# Swapping side chains in a nanobody against a Nocardia DUF3558 protein

The starting design is a 121-residue nanobody that rests on the strands and neighboring loops of a DUF3558 domain-containing protein from Nocardia.

Target sequence: MPDDVITKIGFDPSTRKRGSDMIAEYSFLTCDFWNSNDETLQLDSGNISLDEDKQKYAGKFQSLSINGRDAIQVPQKTEADECAIDMRTKSGYFGVDIIVHTQGQLAGLKPCDHIVEAATALEPTIGKDN

Starting nanobody: QVQLVETGGGSVQAGDSLTLSCAASERLSRINAVGWYRQVPGKEREPVAALRLRRGFTNYADSVEGRFTISRDNAKNTMYLRMSSLKPEDTAVYYCAADVYGSKTDGYDYWGQGTQVTVSS

Structure prediction before any mutation:
Amino acid sequence: MPDDVITKIGFDPSTRKRGSDMIAEYSFLTCDFWNSNDETLQLDSGNISLDEDKQKYAGKFQSLSINGRDAIQVPQKTEADECAIDMRTKSGYFGVDIIVHTQGQLAGLKPCDHIVEAATALEPTIGKDN
Amino acid sequence: QVQLVETGGGSVQAGDSLTLSCAASERLSRINAVGWYRQVPGKEREPVAALRLRRGFTNYADSVEGRFTISRDNAKNTMYLRMSSLKPEDTAVYYCAADVYGSKTDGYDYWGQGTQVTVSS
């Protein structure tokens, strides 16, 4: 993931952490980034189709297009300050999650406020043919 | 310092079920993922199961899929491994692990000291 894209969407490229994928078949995450606002950007590959993902969140997601790519926005769960956009790929979806932790919540940050901008900036990194 | 503590290990017969629990010595905030590993003496520690908390994704080693279930009780901040249809080859020391947001370390950040599971023929 290019450093300039990470910086543009408000996260620190130097905080890059690979997810818990040390067990090849058990990887859940591609990578994490965070910033000084106590927020985490989490990027992952979903292993189900976007259509299956839509069924999982039936009645709870909003459909949208990100640079012409089919996507859904999944609202945060009741016990977590998080927001996600899942963008269709050939093998499943590319997920963009923003999580706002305690200090960011105290500062009034909302995870859904910038999620579309983040997904829009990241979408080109998926590749046109994916 | 935060320690993960496994409980629920013991000796059982083949075909039995057993549930392992994992709790932190202090409340862990920012938990991203949890996992269970096991180690047979003389072999490398191997993955058993993993759970990503936010999306609820689970993965299992092929040798345990369909028999083991990883779960978490958010209210108790406790993680579980339900093991059914146990076999002698499941005999091992079982370790729980947790990955937290904001850590610089790739992989899991916290590990337990292990609990023994012994399955007799």

Numbering runs sequentially along each chain, with no antibody scheme. The binder's CDR2 points R54 and R55 at the target's acidic D44, E82, D86 and D97. CDR3 lies along the target's K17–S20 loop, and in CDR1, R30 pairs with target D38.

All structures and outcomes here come from modelling, and experiments might tell a different story. Each variant is built on the best design so far, called the template, and compared with it.

## G102K/D106G

What happens when CDR3 gains a lysine and gives up an aspartate? The variant comes out behind in the prediction. Binder G102 only grazes target W34, but D106 packs against target R18 and hydrogen-bonds to its backbone. Glycine has no side chain for that job, though the variant has no reliable pose to show which swap matters.

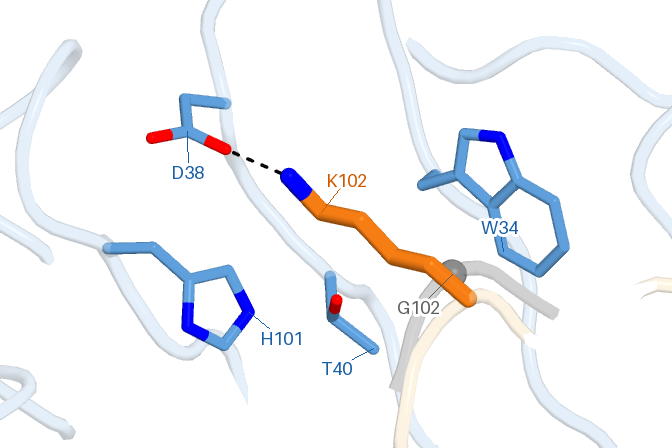
G102K near target W34, D38, T40 and H101, with the old side chain in gray, the new one in orange and target residues in blue. Here and below, any dashes link polar atoms that lie close in one sampled model; a bond that most other predictions lack is treated as absent in the text.

## R54E/Y101I

How does a charge reversal in CDR2 fare alongside a smaller side chain in CDR3? Computed binding goes down sharply. Binder R54 forms salt bridges with target E82 and D97, while Y101 packs against target T40, I99 and H101. The new pose is uncertain, but glutamate would probably repel those acids, and isoleucine would cover less surface.

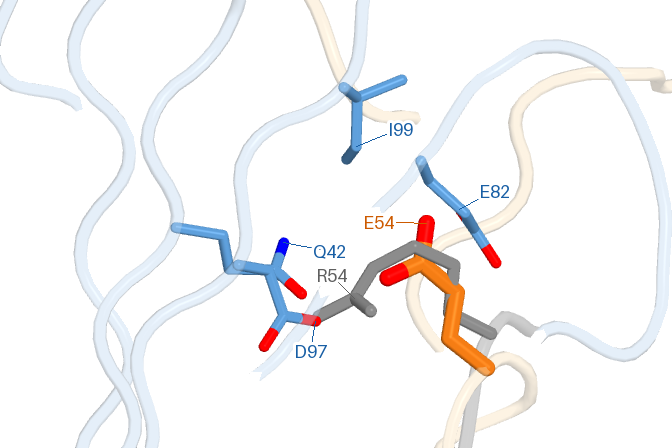
R54E with target Q42, E82, D97 and I99.

## L53V/G107M

What about shrinking a CDR2 leucine and enlarging a CDR3 glycine? This pair underperforms in silico. Binder L53 has no lasting target contact, and G107 skims the target's K17–S20 loop. Methionine may crowd that loop, although no dependable pose emerges to check this.

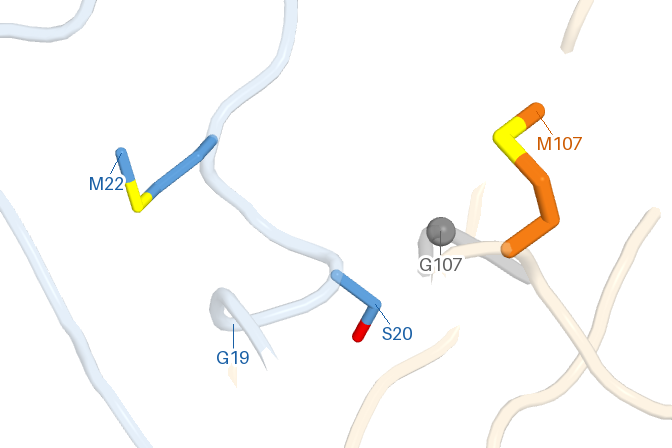
G107M beside target G19, S20 and M22.

## Y101Q/G107V

How do glutamine and valine do in CDR3? The calculation strongly disfavors them, and it cannot place the variant with confidence. Glutamine lacks the ring that binder Y101 lays against target T40, I99 and H101. Valine adds a branched side chain where G107 passes the target loop, so either swap could be costly.

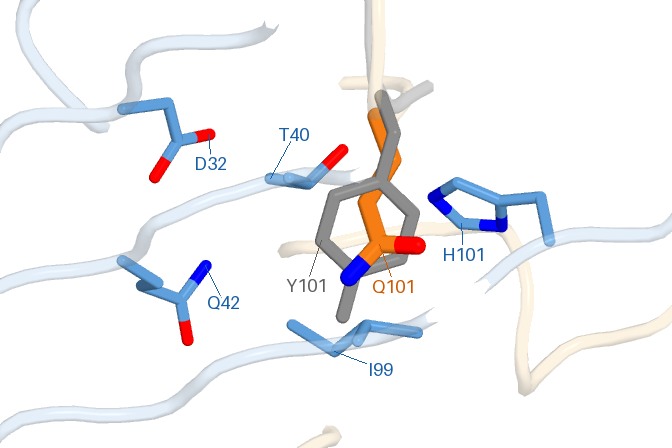
Y101Q among target D32, T40, Q42, I99 and H101.

## L53F/Y108I

What if CDR2 gains a ring while CDR3 loses one? Computed binding stays about level, and the template is kept. Binder F53, like the leucine, finds no steady partner. Y108 rests on target S20, whereas I108 packs against M22, plausibly trading one modest contact for another.

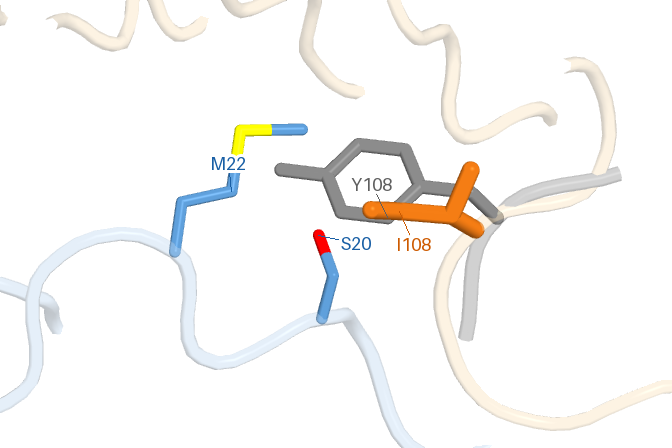
Y108I next to target S20 and M22.

## A50P/S103Y

What do a proline in CDR2 and a tyrosine in CDR3 bring? They are expected to reduce affinity greatly. Binder A50 makes no stable target contact, while S103 sits against target K17. Proline could distort the binder's backbone and tyrosine could crowd K17, but the pose is too uncertain to say.

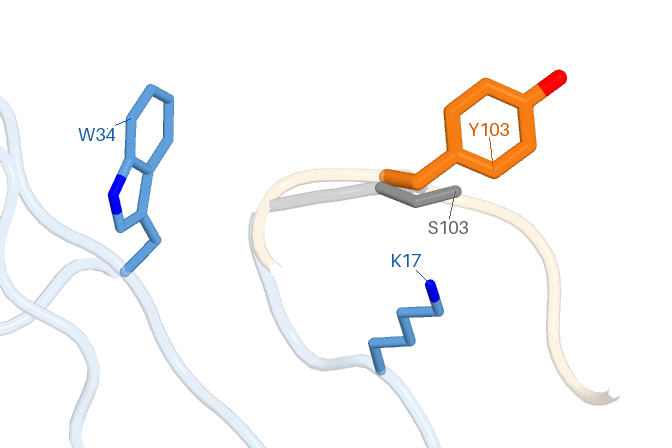
S103Y with target K17 and W34.

## F57I/D106G

How does the binder respond to trimming a side chain in each of these loops? It comes out far behind in the prediction, with no settled pose. Binder F57 packs against target F28, and D106 holds target R18. Giving up both an aromatic contact and a hydrogen bond is a plausible cause.

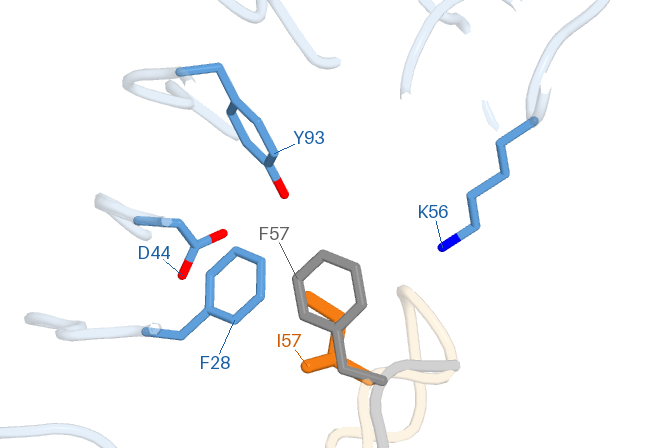
F57I near target F28, D44, K56 and Y93.

## G102P/D106S

What follows from proline at 102 and serine at 106? Computed binding falls steeply, and no trustworthy pose is found. Proline would restrict the binder's backbone near target W34, and serine may be too short to copy D106's hold on target R18. All three variants lacking D106 trail, though each also carries another swap.

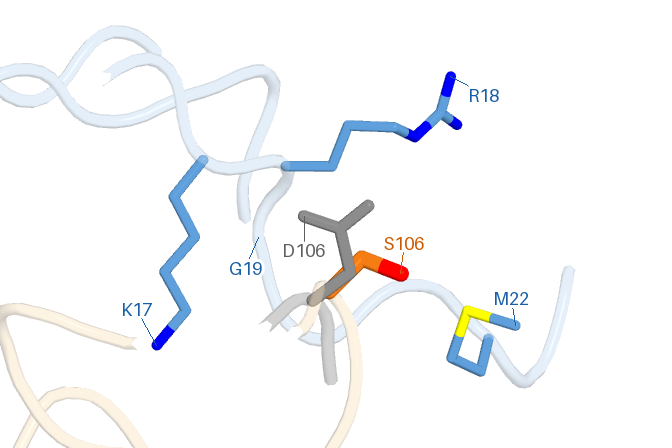
D106S, laid onto the template's pose, with target K17, R18, G19 and M22.

## F57Y/K104Y

What does a new tyrosine in each of these loops do? The variant outperforms by a wide margin in silico and becomes the template. Binder Y57 keeps the contact with target F28, adds packing against I48 and K56, and hydrogen-bonds to Y93, which phenylalanine's ring cannot do. Binder K104 only brushes target S14, whereas Y104 packs against W34. Both rings find suitable partners, so neither gets sole credit.

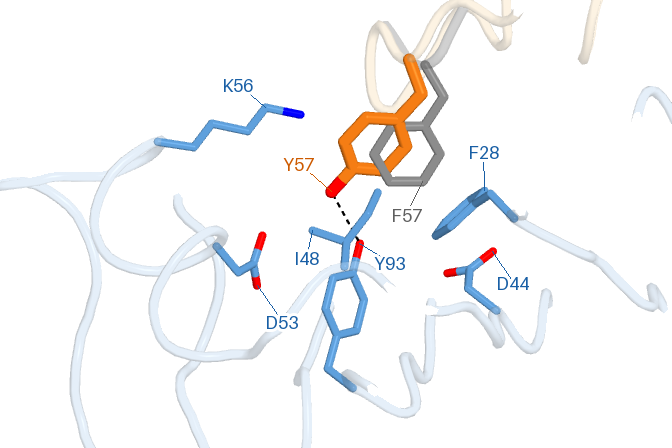
F57Y among target F28, D44, I48, D53, K56 and Y93.

## D99H/G107K

How do histidine and lysine fare beside the target's K17–S20 loop? They are heavily disfavored by the calculation. Binder D99 forms a salt bridge with target K17 and hydrogen bonds with S20, while H99 merely packs against M22. The backbone hydrogen bond between binder G107 and target R18 also disappears, and the pose shifts. Making the binder more positive probably suits this basic loop poorly.

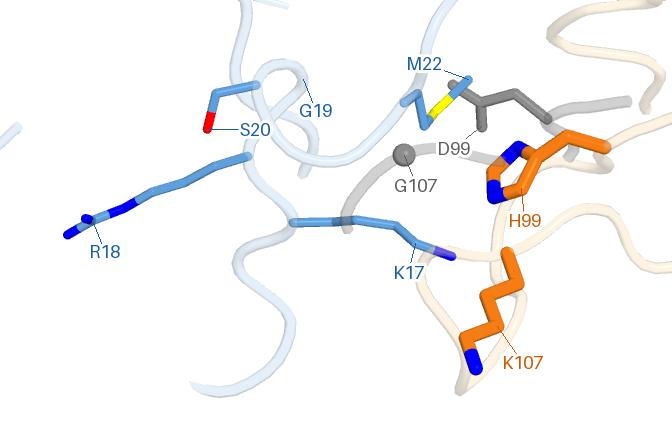
D99H/G107K along target K17, R18, G19, S20 and M22.

## R30Y/Y101S

What if CDR1 takes a tyrosine and CDR3 gives one up? A large drop in affinity is predicted. Binder Y30 still touches target H101 but lacks the arginine's salt bridge with D38. Binder S101 keeps only target T40, losing I99 and H101. With the earlier isoleucine and glutamine, this suggests that position 101 needs a broad side chain, though it is never changed alone.

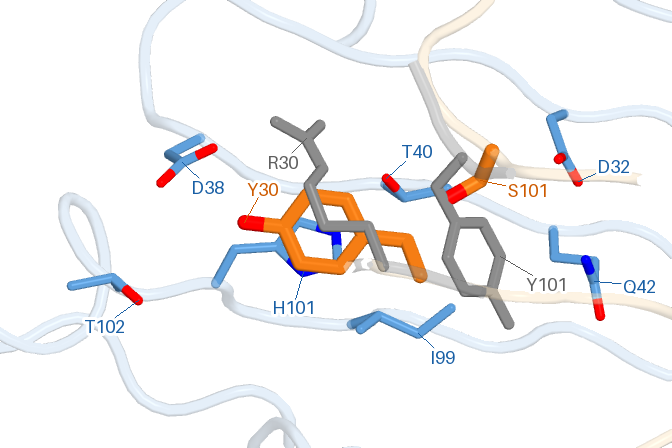
R30Y/Y101S with target D32, D38, T40, Q42, I99, H101 and T102.

## T105G

What comes of removing one CDR3 threonine side chain? The swap is expected to enhance affinity, and it joins the template. Binder position 105 hardly touches target K17 before or after, so its own contacts do not explain the gain. Elsewhere, binder P47 and A50 now pack against target I23. Glycine may let the loop settle more comfortably.

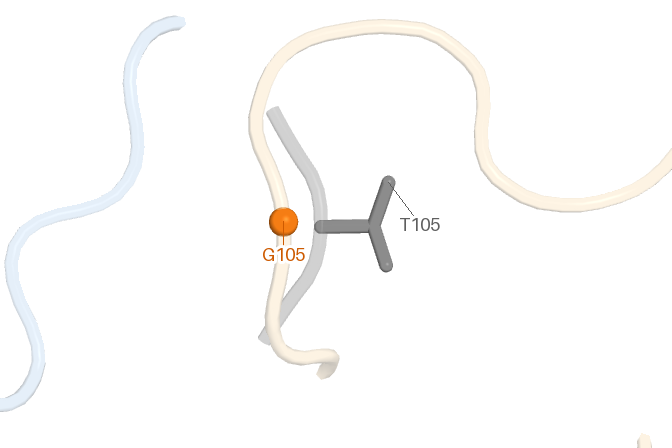
T105G, with no target residue close enough to be drawn.

## G102E

How does a glutamate at 102 do? It falls far behind in the prediction. Binder E102 packs against target W34, which glycine only grazes, but it also brings negative charge close to target D38. The pose shifts, and binder R52 loses its contacts with target F28. Repulsion may contribute.

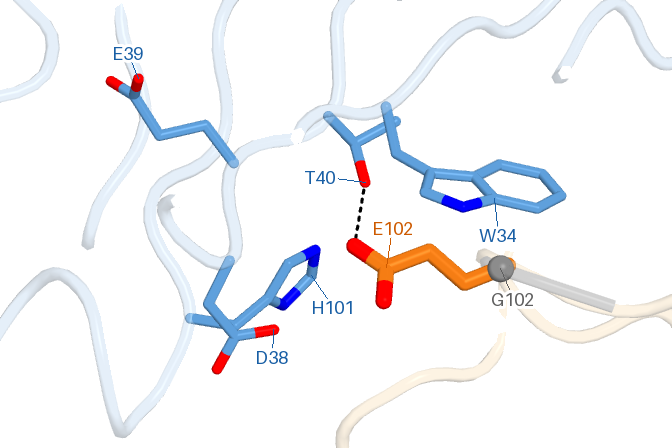
G102E facing target W34, D38, E39, T40 and H101.

## G102E/Y108F

What happens when that glutamate comes with phenylalanine at 108? Computed binding goes up, and both swaps enter the template. Binder E102 again touches target W34 and lies near D38, so that like charge is not prohibitive. F108 rests on target S20 just as the tyrosine does. Removing one hydroxyl thus reverses the result for the E102 design, for reasons the contacts leave unclear. Y108F is not tried alone.

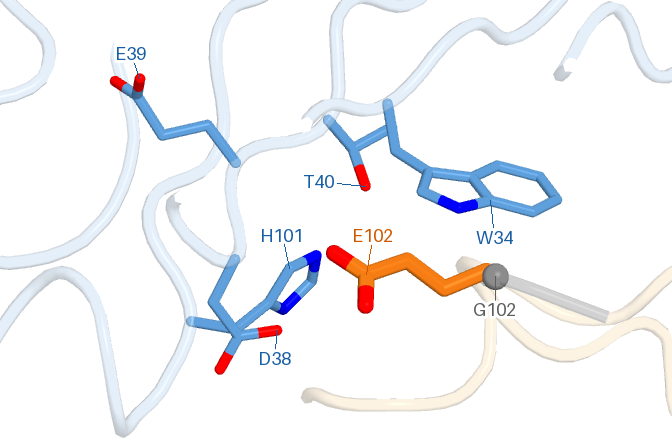
G102E with target W34, D38, E39, T40 and H101.

## R30F/F108V

What about phenylalanine in CDR1 and valine in CDR3? The variant underperforms badly in silico. In this template, binder R30 packs against target H101 and hydrogen-bonds to it, while F30 keeps only the packing. Binder V108 leaves target S20 and scarcely reaches M22. Either loss may matter, and binder Y57 also slips off target I48 and K56.

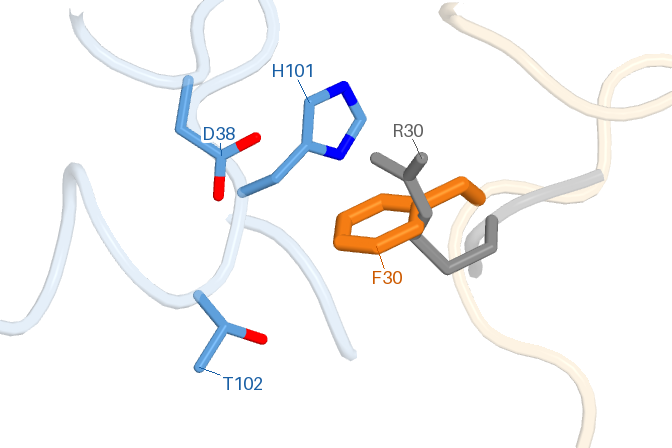
R30F near target D38, H101 and T102.

## The resulting design

The best design carries F57Y/G102E/K104Y/T105G/Y108F. It comes out far ahead of the start in the prediction, with a confidently modelled interface.

Its sequence: QVQLVETGGGSVQAGDSLTLSCAASERLSRINAVGWYRQVPGKEREPVAALRLRRGYTNYADSVEGRFTISRDNAKNTMYLRMSSLKPEDTAVYYCAADVYESYGDGFDYWGQGTQVTVSS

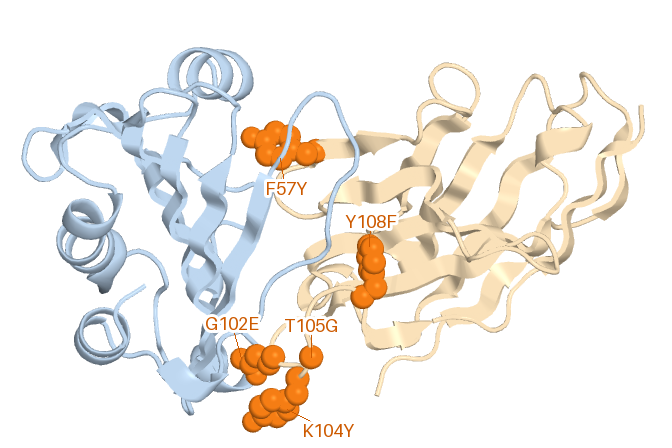
The whole complex, with the target in pale blue, the binder in pale orange and side chains that differ from the start as orange spheres.

## What this target wants

The predictions favor matching charge to each part of the site. Binder R52, R54 and R55 meet the target's acidic D44, D81, E82, D86 and D97, while R30 hydrogen-bonds to target H101. At the basic loop, binder D99 and D109 pair with target K17, and D106 and the backbone of G107 hold target R18.

They also favor tyrosines at three binder positions: 57 against target F28 and Y93, 101 across target T40, I99 and H101, and 104 on target W34. Glycine suits binder position 105, and E102 is favored only in company with F108.

Variants fare poorly in the calculation when they replace binder R30, R54, D99 or D106, shrink Y101, enlarge G107, or put proline at 50 or 102. These cautions come from paired swaps, so each is an inference, and position 102 shows how much a swap's predicted effect can depend on its partner.